Biochemist: What surface does the binder cover on this small CPxCG-related zinc finger protein from bacterium BMS3Bbin02?

Structural biologist: A mostly helical face, mixing nonpolar and charged side chains, plus a neighboring strand and loop. Every structure and outcome here is computed, not measured.

Biochemist: The target sequence is: MRCPYCDESGPRPEMHGHLTDDHPDKVVTETSWGRRFMELQCPECDESHRTEVKPRNTDPTFLEEHYRAIRLVAFDMFLYHWQDHHDQETKNE

The starting nanobody, numbered sequentially rather than by an antibody scheme, is: QVQLQESGGGLVQAGGSLRLSCAASGIISRILFMAWYRQTPGKQRERIAIIYSYGKTEYVDSVKGRFTISRDDAKNTMYLQMNSLIPEDTAVYYCNLLVFDGNYLDSFWGRGTQVTVSS

Modelled complex:
Amino acid sequence: MRCPYCDESGPRPEMHGHLTDDHPDKVVTETSWGRRFMELQCPECDESHRTEVKPRNTDPTFLEEHYRAIRLVAFDMFLYHWQDHHDQETKNE
Amino acid sequence: QVQLQESGGGLVQAGGSLRLSCAASGIISRILFMAWYRQTPGKQRERIAIIYSYGKTEYVDSVKGRFTISRDDAKNTMYLQMNSLIPEDTAVYYCNLLVFDGNYLDSFWGRGTQVTVSS
């Protein structure tokens, strides 16, 4: 599996971590009426992955991890799209 | 609901080792990370080790090199190997799980297990 943004490659678990840690700016967050959304635009097509992220509780350590948790969700969902549409051995150069 | 059960705590002499286990059961959605916390009386709960769904581990400096977090994804179980224990490691140890259930980020906690390190 190849990174859509740089030269890194690897299995899905490694790519998930790479995207989360090294490309944090690709996940755009917004708040609308007290509800938090994240959006991730596919760089190869018109698909946009937008979803609401709700913490169920107010644990202080959970809130501290909130921003990383958002990226974990966004890139995990994105990798299903990326794998199915853009990275199936398939870009036959 | 997700339930977490810690085991493996107890009394150990300084320099000794313990292995803690945390088994997760119930309806478990996508796990994002699992973590170990500890708490001593009069202090706030401290996260000491975390393992992410993609396999990366992180430790606080006070346990780095002595403690190792690991997991068995097939069993939804994580472990904390604690070596070279010192009296300052005496605490209640809690496991923590963060999941995404399609709509919510949910955090679950175990009831804790006591670790006592005697000199």
């Amino acid at each position: 599996m190849r990174c859509p943004y740089c030269d890194e490659s690897g299995p899905r678990p490694e790519m998930h971590g790479h995207l989360t840690d090294d490309h944090p700016d690709k996940v755009v967050t917004e708040t609308s009426w007290g509800r938090r959304f994240m959006e991730l635009q596919c760089p190869e097509c018109d698909e946009s992955h937008r979803t609401e992220v709700k913490p169920r509780n107010t644990d202080p350590t959970f809130l501290e991890e909130h921003y990383r948790a958002i990226r974990l969700v966004a890139f995990d969902m994105f990798l299903y799209h990326w794998q199915d549409h853009h990275d199936q051995e398939t870009k036959n150069e | 609901q997700v339930q977490l059960q810690e085991s493996g705590g107890g009394l150990v002499q300084a320099g000794g080792s313990l292995r803690l286990s945390c088994a997760a059961s119930g309806i478990i959605s996508r796990i994002l990370f699992m973590a170990w916390y500890r708490q001593t009386p009069g202090k706030q709960r401290e996260r000491i080790a975390i393992i992410y769904s993609y396999g990366k581990t992180e430790y606080v400096d006070s346990v780095k090199g002595r403690f190792t977090i690991s997991r068995d994804d097939a069993k939804n179980t994580m472990y904390l190997q604690m070596n070279s224990l010192i009296p300052e490691d005496t605490a209640v140890y809690y496991c923590n799980l963060l999941v995404f259930d399609g709509n919510y980020l949910d955090s679950f906690w175990g009831r804790g297990t006591q670790v006592t390190v005697s000199s």

Each step modifies the incumbent, the best design so far. In the binder's CDR3, Phe100 touches target Val73, and Leu105 touches Val53, Phe62 and Ala69. Is the Phe100→Tyr, Leu105→Met variant a weaker or stronger partner?

Structural biologist: Weaker, the prediction says. No reliable pose emerges, so contacts cannot explain the loss.

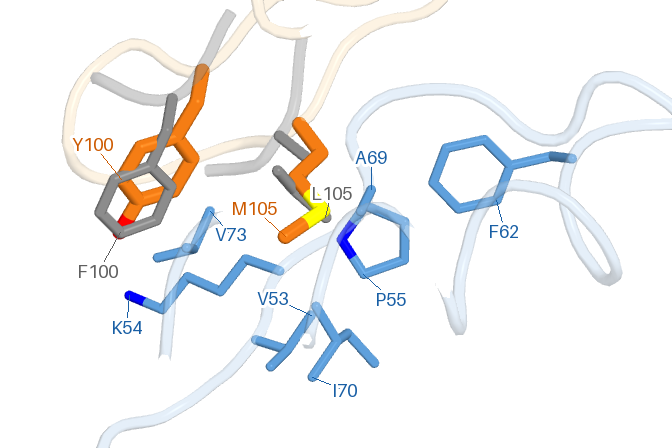
Phe100→Tyr and Leu105→Met near target Val53, Phe62 and Val73, with old side chains gray, new ones orange and target residues blue. Here and below, any dashes link polar atoms that lie close in one sampled model; some don't hold up in repeat predictions, and the text doesn't count them.

Biochemist: Phe33 in CDR1 rests on target Glu65. Tyr54 in CDR2 touches Pro13, Gly17 and Leu72 and hydrogen-bonds to Asp21 and Arg68. True or false: Phe33→Glu with Tyr54→Asp strengthens binding.

Structural biologist: True, predicted binding improves greatly, making this the incumbent. The pose shifts: Glu33 hydrogen-bonds to target His66 and touches Ala69, while Asp54 forms a salt bridge with Arg68, despite the like charge of nearby Asp21. The acids plausibly complement these side chains, though neither earns separate credit.

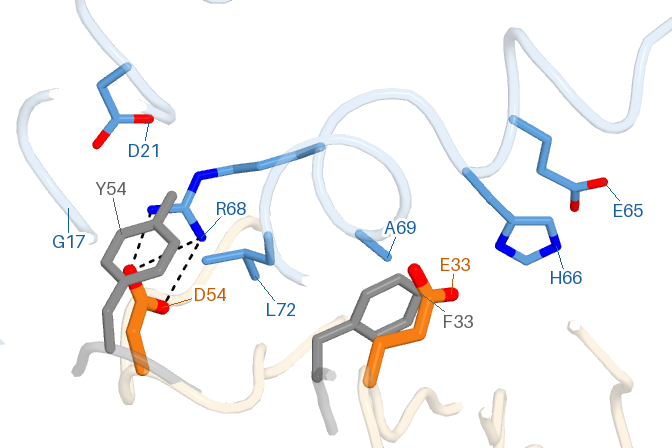
Phe33→Glu and Tyr54→Asp near target Asp21, His66, Arg68 and Ala69.

Biochemist: Binder Phe100 now lies against target Thr51, Val73 and Met77. Tell me whether Phe100→Asp improves affinity.

Structural biologist: No, predicted affinity is steady, and the incumbent stays. Asp100 makes no lasting contact, so the ring's packing seems dispensable here.

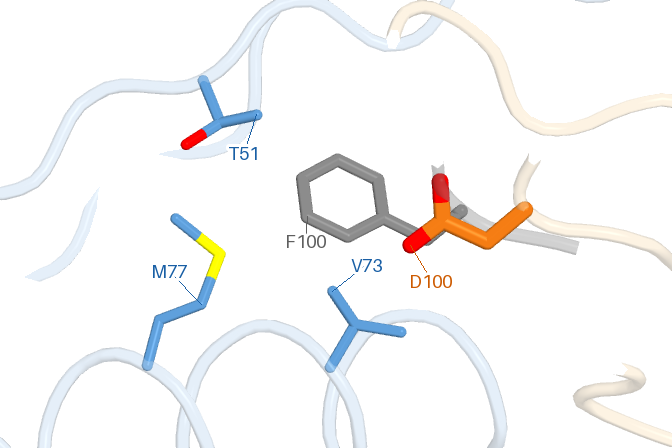
Phe100→Asp near target Thr51, Val73 and Met77.

Biochemist: Arg30 in CDR1 pairs with target Asp76, and Tyr52 in CDR2 lies on Arg68 and Leu72. Does Arg30→Asn with Tyr52→His disrupt association?

Structural biologist: Yes, in the model it does. Asn30 loses the salt bridge, and the smaller, more polar His52 keeps Arg68 but loses Leu72. Either loss could be responsible.

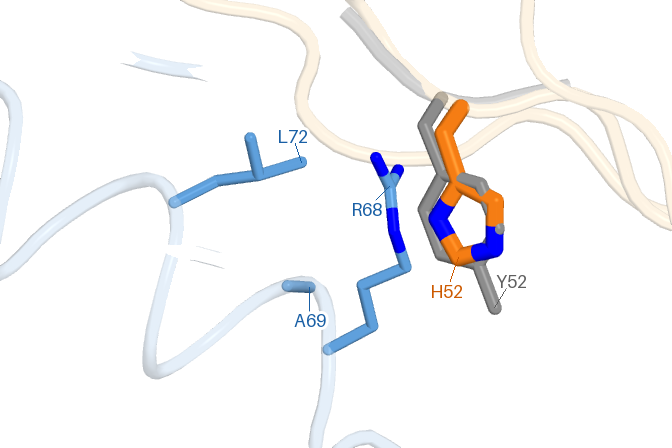
Tyr52→His near target Arg68, Ala69 and Leu72.

Biochemist: In CDR3, Leu105 now contacts target Met38 and Ile70, while Ser107 grazes Arg56. How would binding shift with Leu105→Ile and Ser107→Asn?

Structural biologist: It is not expected to shift. Ile105 touches Met38 and Val53 and makes backbone hydrogen bonds to Glu52 and Lys54; Asn107 only brushes Phe62 and His66. One branched nonpolar side chain apparently substitutes for another.

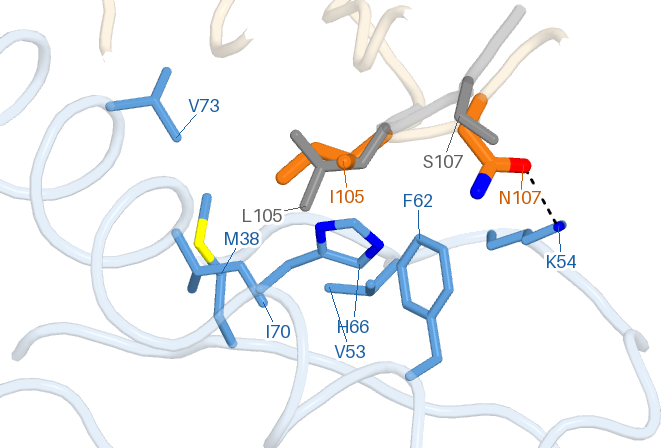
Leu105→Ile and Ser107→Asn near target Met38, Val53, Phe62 and His66.

Biochemist: Binder Tyr52 covers target Arg68 and Leu72, and Asp54 pairs with Arg68. Is the Tyr52→His, Asp54→Glu variant a weaker or stronger partner?

Structural biologist: Much weaker, by prediction. His52 again loses Leu72. Glu54 keeps its salt bridge, but binder Lys56 loses target Asp21 and its packing on Arg68. The longer acid may crowd this charged cluster.

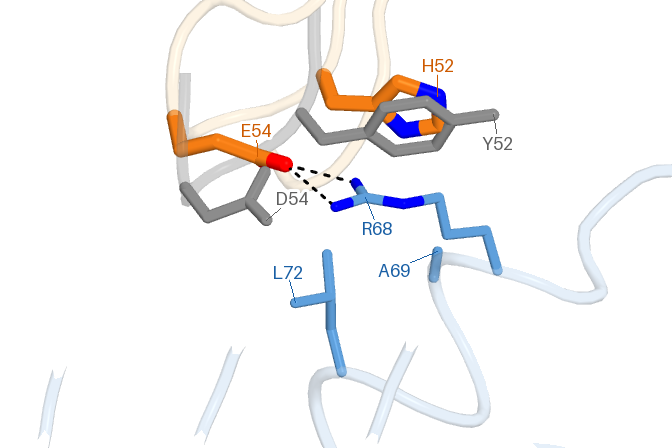
Tyr52→His and Asp54→Glu near target Arg68 and Leu72.

Biochemist: In CDR3, Tyr104 leans on target Glu52 and Lys54, and Asp106 forms salt bridges with Lys54 and Arg56. True or false: Tyr104→Phe with Asp106→Phe strengthens binding.

Structural biologist: False; computed binding is essentially unchanged. Phe104 retains Lys54, which Phe106 scarcely reaches. The lost salt bridges may be worth little because water competes for those charges.

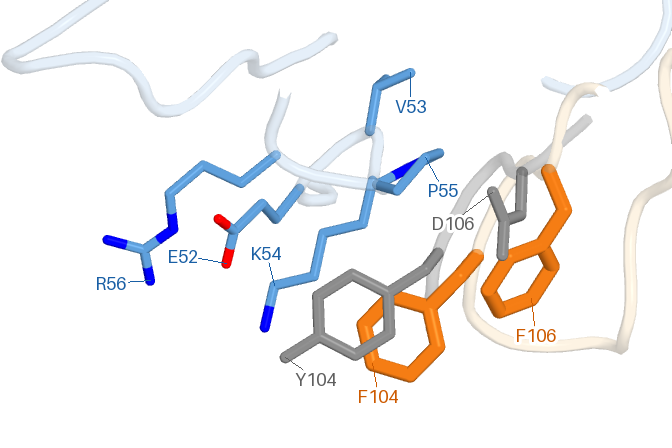
Tyr104→Phe and Asp106→Phe near target Glu52, Lys54 and Arg56.

Biochemist: Take that same Tyr104, against target Glu52 and Lys54. Does Tyr104→Lys alone improve affinity?

Structural biologist: No, modelled affinity holds level. Lys104 only skims those residues, suggesting that this position needs no ring.

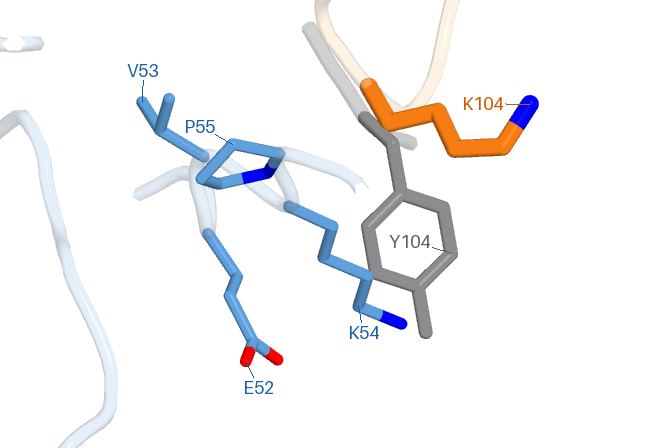
Tyr104→Lys near target Glu52 and Lys54.

Biochemist: Binder Tyr52 sits on target Arg68 and Leu72, and Phe100 on Thr51, Val73 and Met77. Does Tyr52→Asp with Phe100→Leu disrupt association?

Structural biologist: Yes, severely in the prediction, leaving no trustworthy pose to inspect. Since position 100 tolerates aspartate, I suspect the lost ring at 52, but this step cannot separate them.

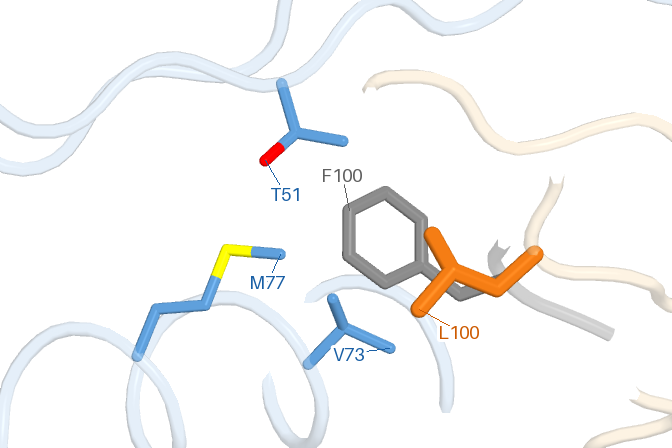
Phe100→Leu near target Thr51, Val73 and Met77.

Biochemist: Binder Glu33 hydrogen-bonds to target His66 and touches Ala69; Glu58 in CDR2 grazes Arg68. How would binding shift with Glu33→Arg and Glu58→Tyr?

Structural biologist: It is predicted to weaken. Arg33 loses the hydrogen bond and merely brushes Glu65 and His66, while Tyr58 finds no stable contact. A long, positive side chain probably suits His66 less than an acid does.

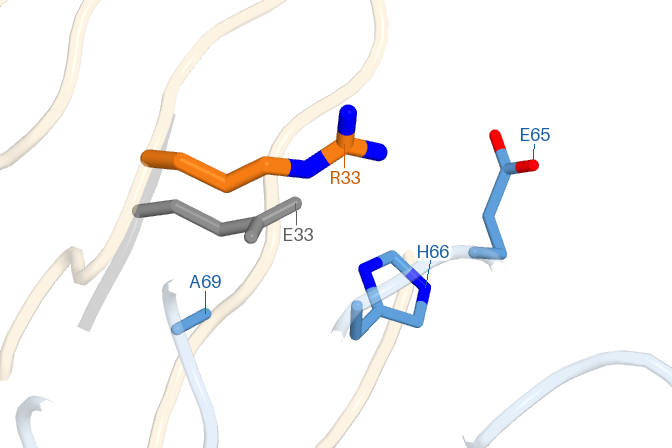
Glu33→Arg near target Glu65, His66 and Ala69.

Biochemist: Return to binder Arg30, paired with target Asp76, and Tyr52, on Arg68 and Leu72. Is the Arg30→Thr, Tyr52→Phe variant weaker or stronger?

Structural biologist: Neither, according to the model. Thr30 gives up the salt bridge, while Phe52 keeps both partners. The bridge and the hydroxyl therefore look expendable, which points toward His52 in the earlier loss with Asn30.

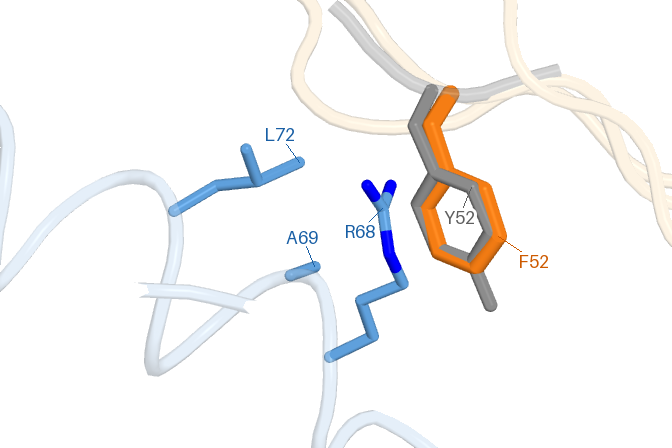
Tyr52→Phe near target Arg68 and Leu72.

Biochemist: Binder Glu33 engages target His66 and Ala69, and Phe100 touches Thr51, Val73 and Met77. True or false: Glu33→Phe with Phe100→Leu strengthens binding.

Structural biologist: False; predicted binding gets far weaker. Phe33 touches both partners but cannot hydrogen-bond, and Leu100 retains only Val73. The missing bond is a plausible cause, although leucine at 100 has now appeared in both this large loss and an earlier one.

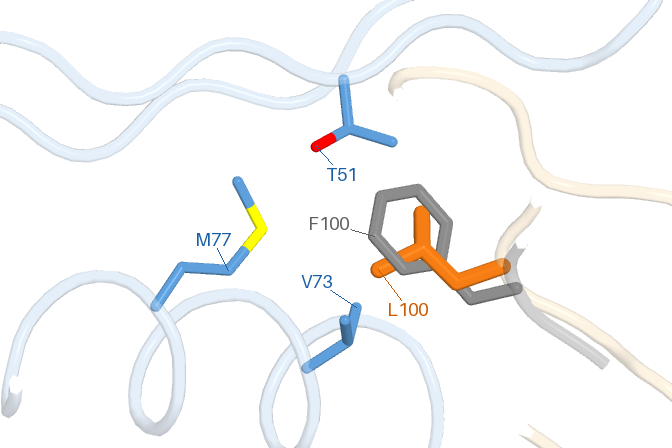
Phe100→Leu beside target Thr51, Val73 and Met77.

Biochemist: With binder Glu33 on target His66 and Ala69, and Leu105 on Met38 and Ile70, does Glu33→Phe plus Leu105→Met improve affinity?

Structural biologist: No, computed affinity drops. Met105 reaches Val53, Phe62, Ile70 and Val73, but Phe33 again lacks the His66 hydrogen bond. The broader packing may not compensate, or flexible methionine may carry its own cost.

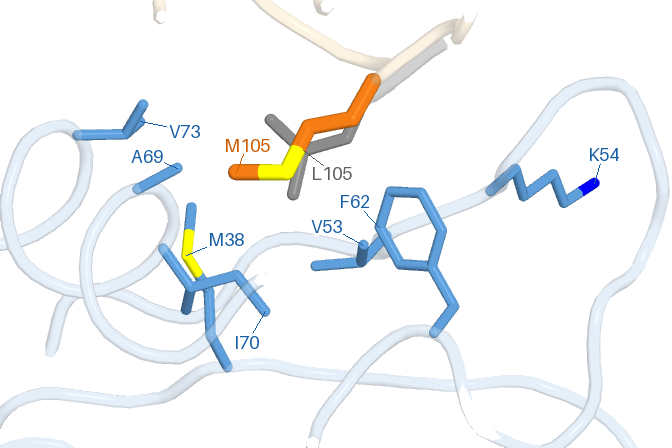
Leu105→Met near target Val53, Phe62, Ile70 and Val73.

Biochemist: Binder Leu105 still contacts target Met38 and Ile70. Does Leu105→Phe alone disrupt association?

Structural biologist: No, the model has it promoting association, and this becomes the incumbent. Phe105 nestles against Val53, Phe62 and Val73, with backbone hydrogen bonds to Lys54 and Arg56. Binder Asp101 also gains a salt bridge to target Arg56. The ring likely fills the nonpolar patch while seating CDR3 against the target's loop.

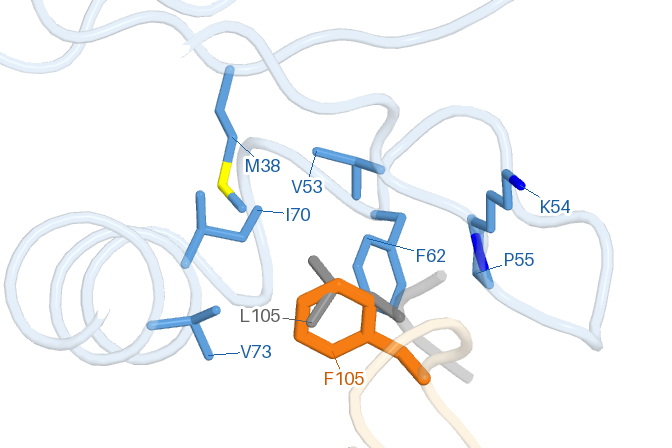
Leu105→Phe near target Val53, Lys54, Phe62 and Val73.

Biochemist: Binder Phe105 occupies that patch, and Tyr52 covers target Arg68 and Leu72. How would binding shift with Tyr52→Leu and Phe105→Ser?

Structural biologist: It is expected to weaken sharply. The pose moves. Leu52 still touches Arg68 and Leu72 and adds Ala69, but Ser105 loses the backbone bonds and hardly reaches Lys54, Arg56 or Phe62. Emptying the patch is the likelier cause, though the ring at 52 is gone too.

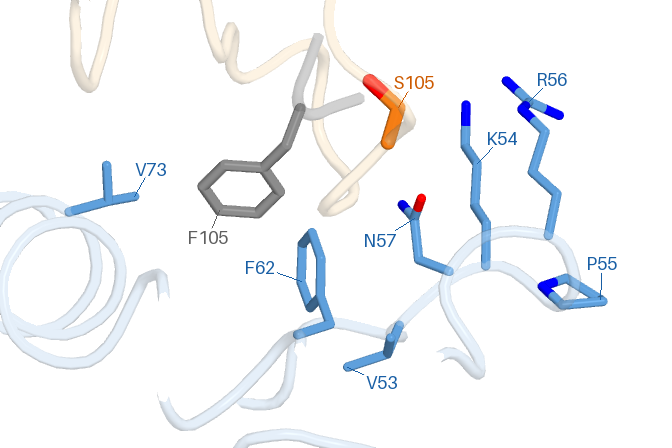
Phe105→Ser near target Val53, Lys54, Arg56 and Phe62.

Biochemist: Binder Glu33 bonds to target His66, and Phe105 rests on Val53, Phe62 and Val73. Is the Glu33→Asp, Phe105→Leu variant a weaker or stronger partner?

Structural biologist: Stronger, by prediction, so it becomes the incumbent. Asp33 keeps the His66 bond and touches Ala69. Leu105 contacts Met38, Thr51, Val53 and Ile70, bonding through its backbone to Glu52 and Lys54. Framework Arg45 gains a salt bridge to target Asp59. As leucine trailed phenylalanine alongside Glu33, the shorter acid probably helps, perhaps by letting the binder settle closer.

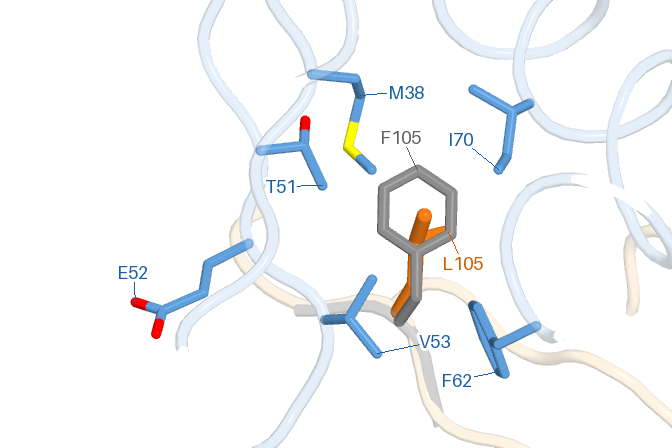
Phe105→Leu near target Met38, Thr51, Val53 and Ile70, with the old binder laid onto the new pose.

Biochemist: Binder Asp33 hydrogen-bonds to target His66 and touches Ala69. True or false: Asp33→Tyr strengthens binding.

Structural biologist: False; predicted binding falls steeply. Tyr33 still hydrogen-bonds to His66, yet binder Leu105 loses Thr51 and Ile70, and Arg45 loses Asp59. A hydrogen bond is apparently insufficient: small size, negative charge or both seem to matter.

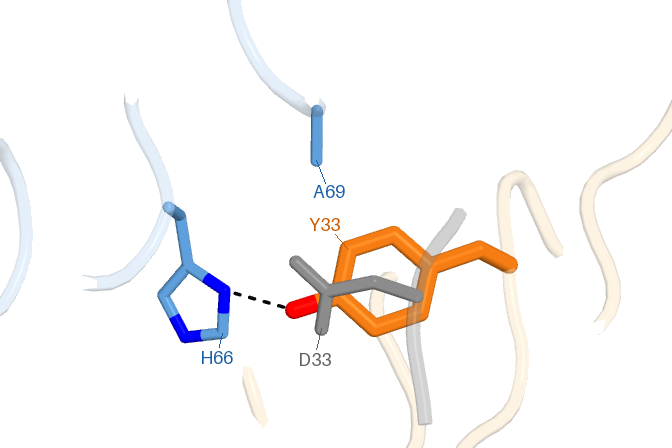
Asp33→Tyr near target His66 and Ala69.

Biochemist: Which design is best overall?

Structural biologist: The incumbent carrying Phe33→Asp and Tyr54→Asp relative to the start, with Leu105 restored. It is predicted to bind far better than the starting nanobody, with a confidently modelled interface.

Its sequence is: QVQLQESGGGLVQAGGSLRLSCAASGIISRILDMAWYRQTPGKQRERIAIIYSDGKTEYVDSVKGRFTISRDDAKNTMYLQMNSLIPEDTAVYYCNLLVFDGNYLDSFWGRGTQVTVSS

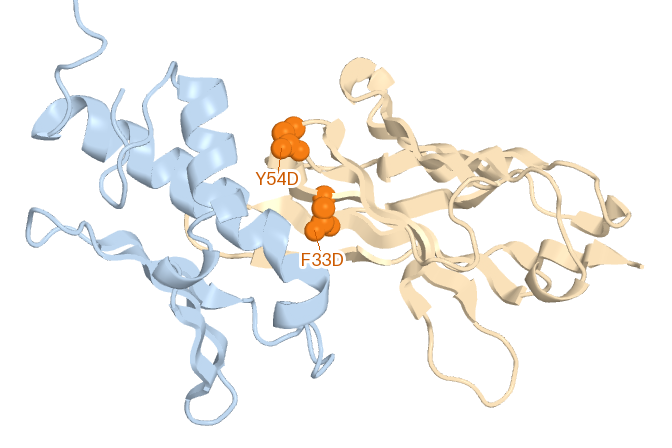
The final complex, with the target pale blue, the binder pale orange and side chains that differ from the start as orange spheres.

Biochemist: So what does this target want from a binder?

Structural biologist: The predictions favor a small acid at binder position 33, facing target His66, and aspartate at 54, facing Arg68, beside binder Lys56 paired with target Asp21. They favor tyrosine or phenylalanine at 52, over Arg68 and Leu72. At 105 they favor leucine, isoleucine or phenylalanine in the nonpolar patch around Val53, with the backbone bonded to the target's strand and loop. Positions 30, 104, 106 and 107 look more forgiving, and 100 accepts aspartate.

They argue against rings or arginine at 33. Histidine, aspartate or leucine at 52, glutamate at 54, leucine or tyrosine at 100, and serine or methionine at 105 also look best avoided, although each appears only alongside another change.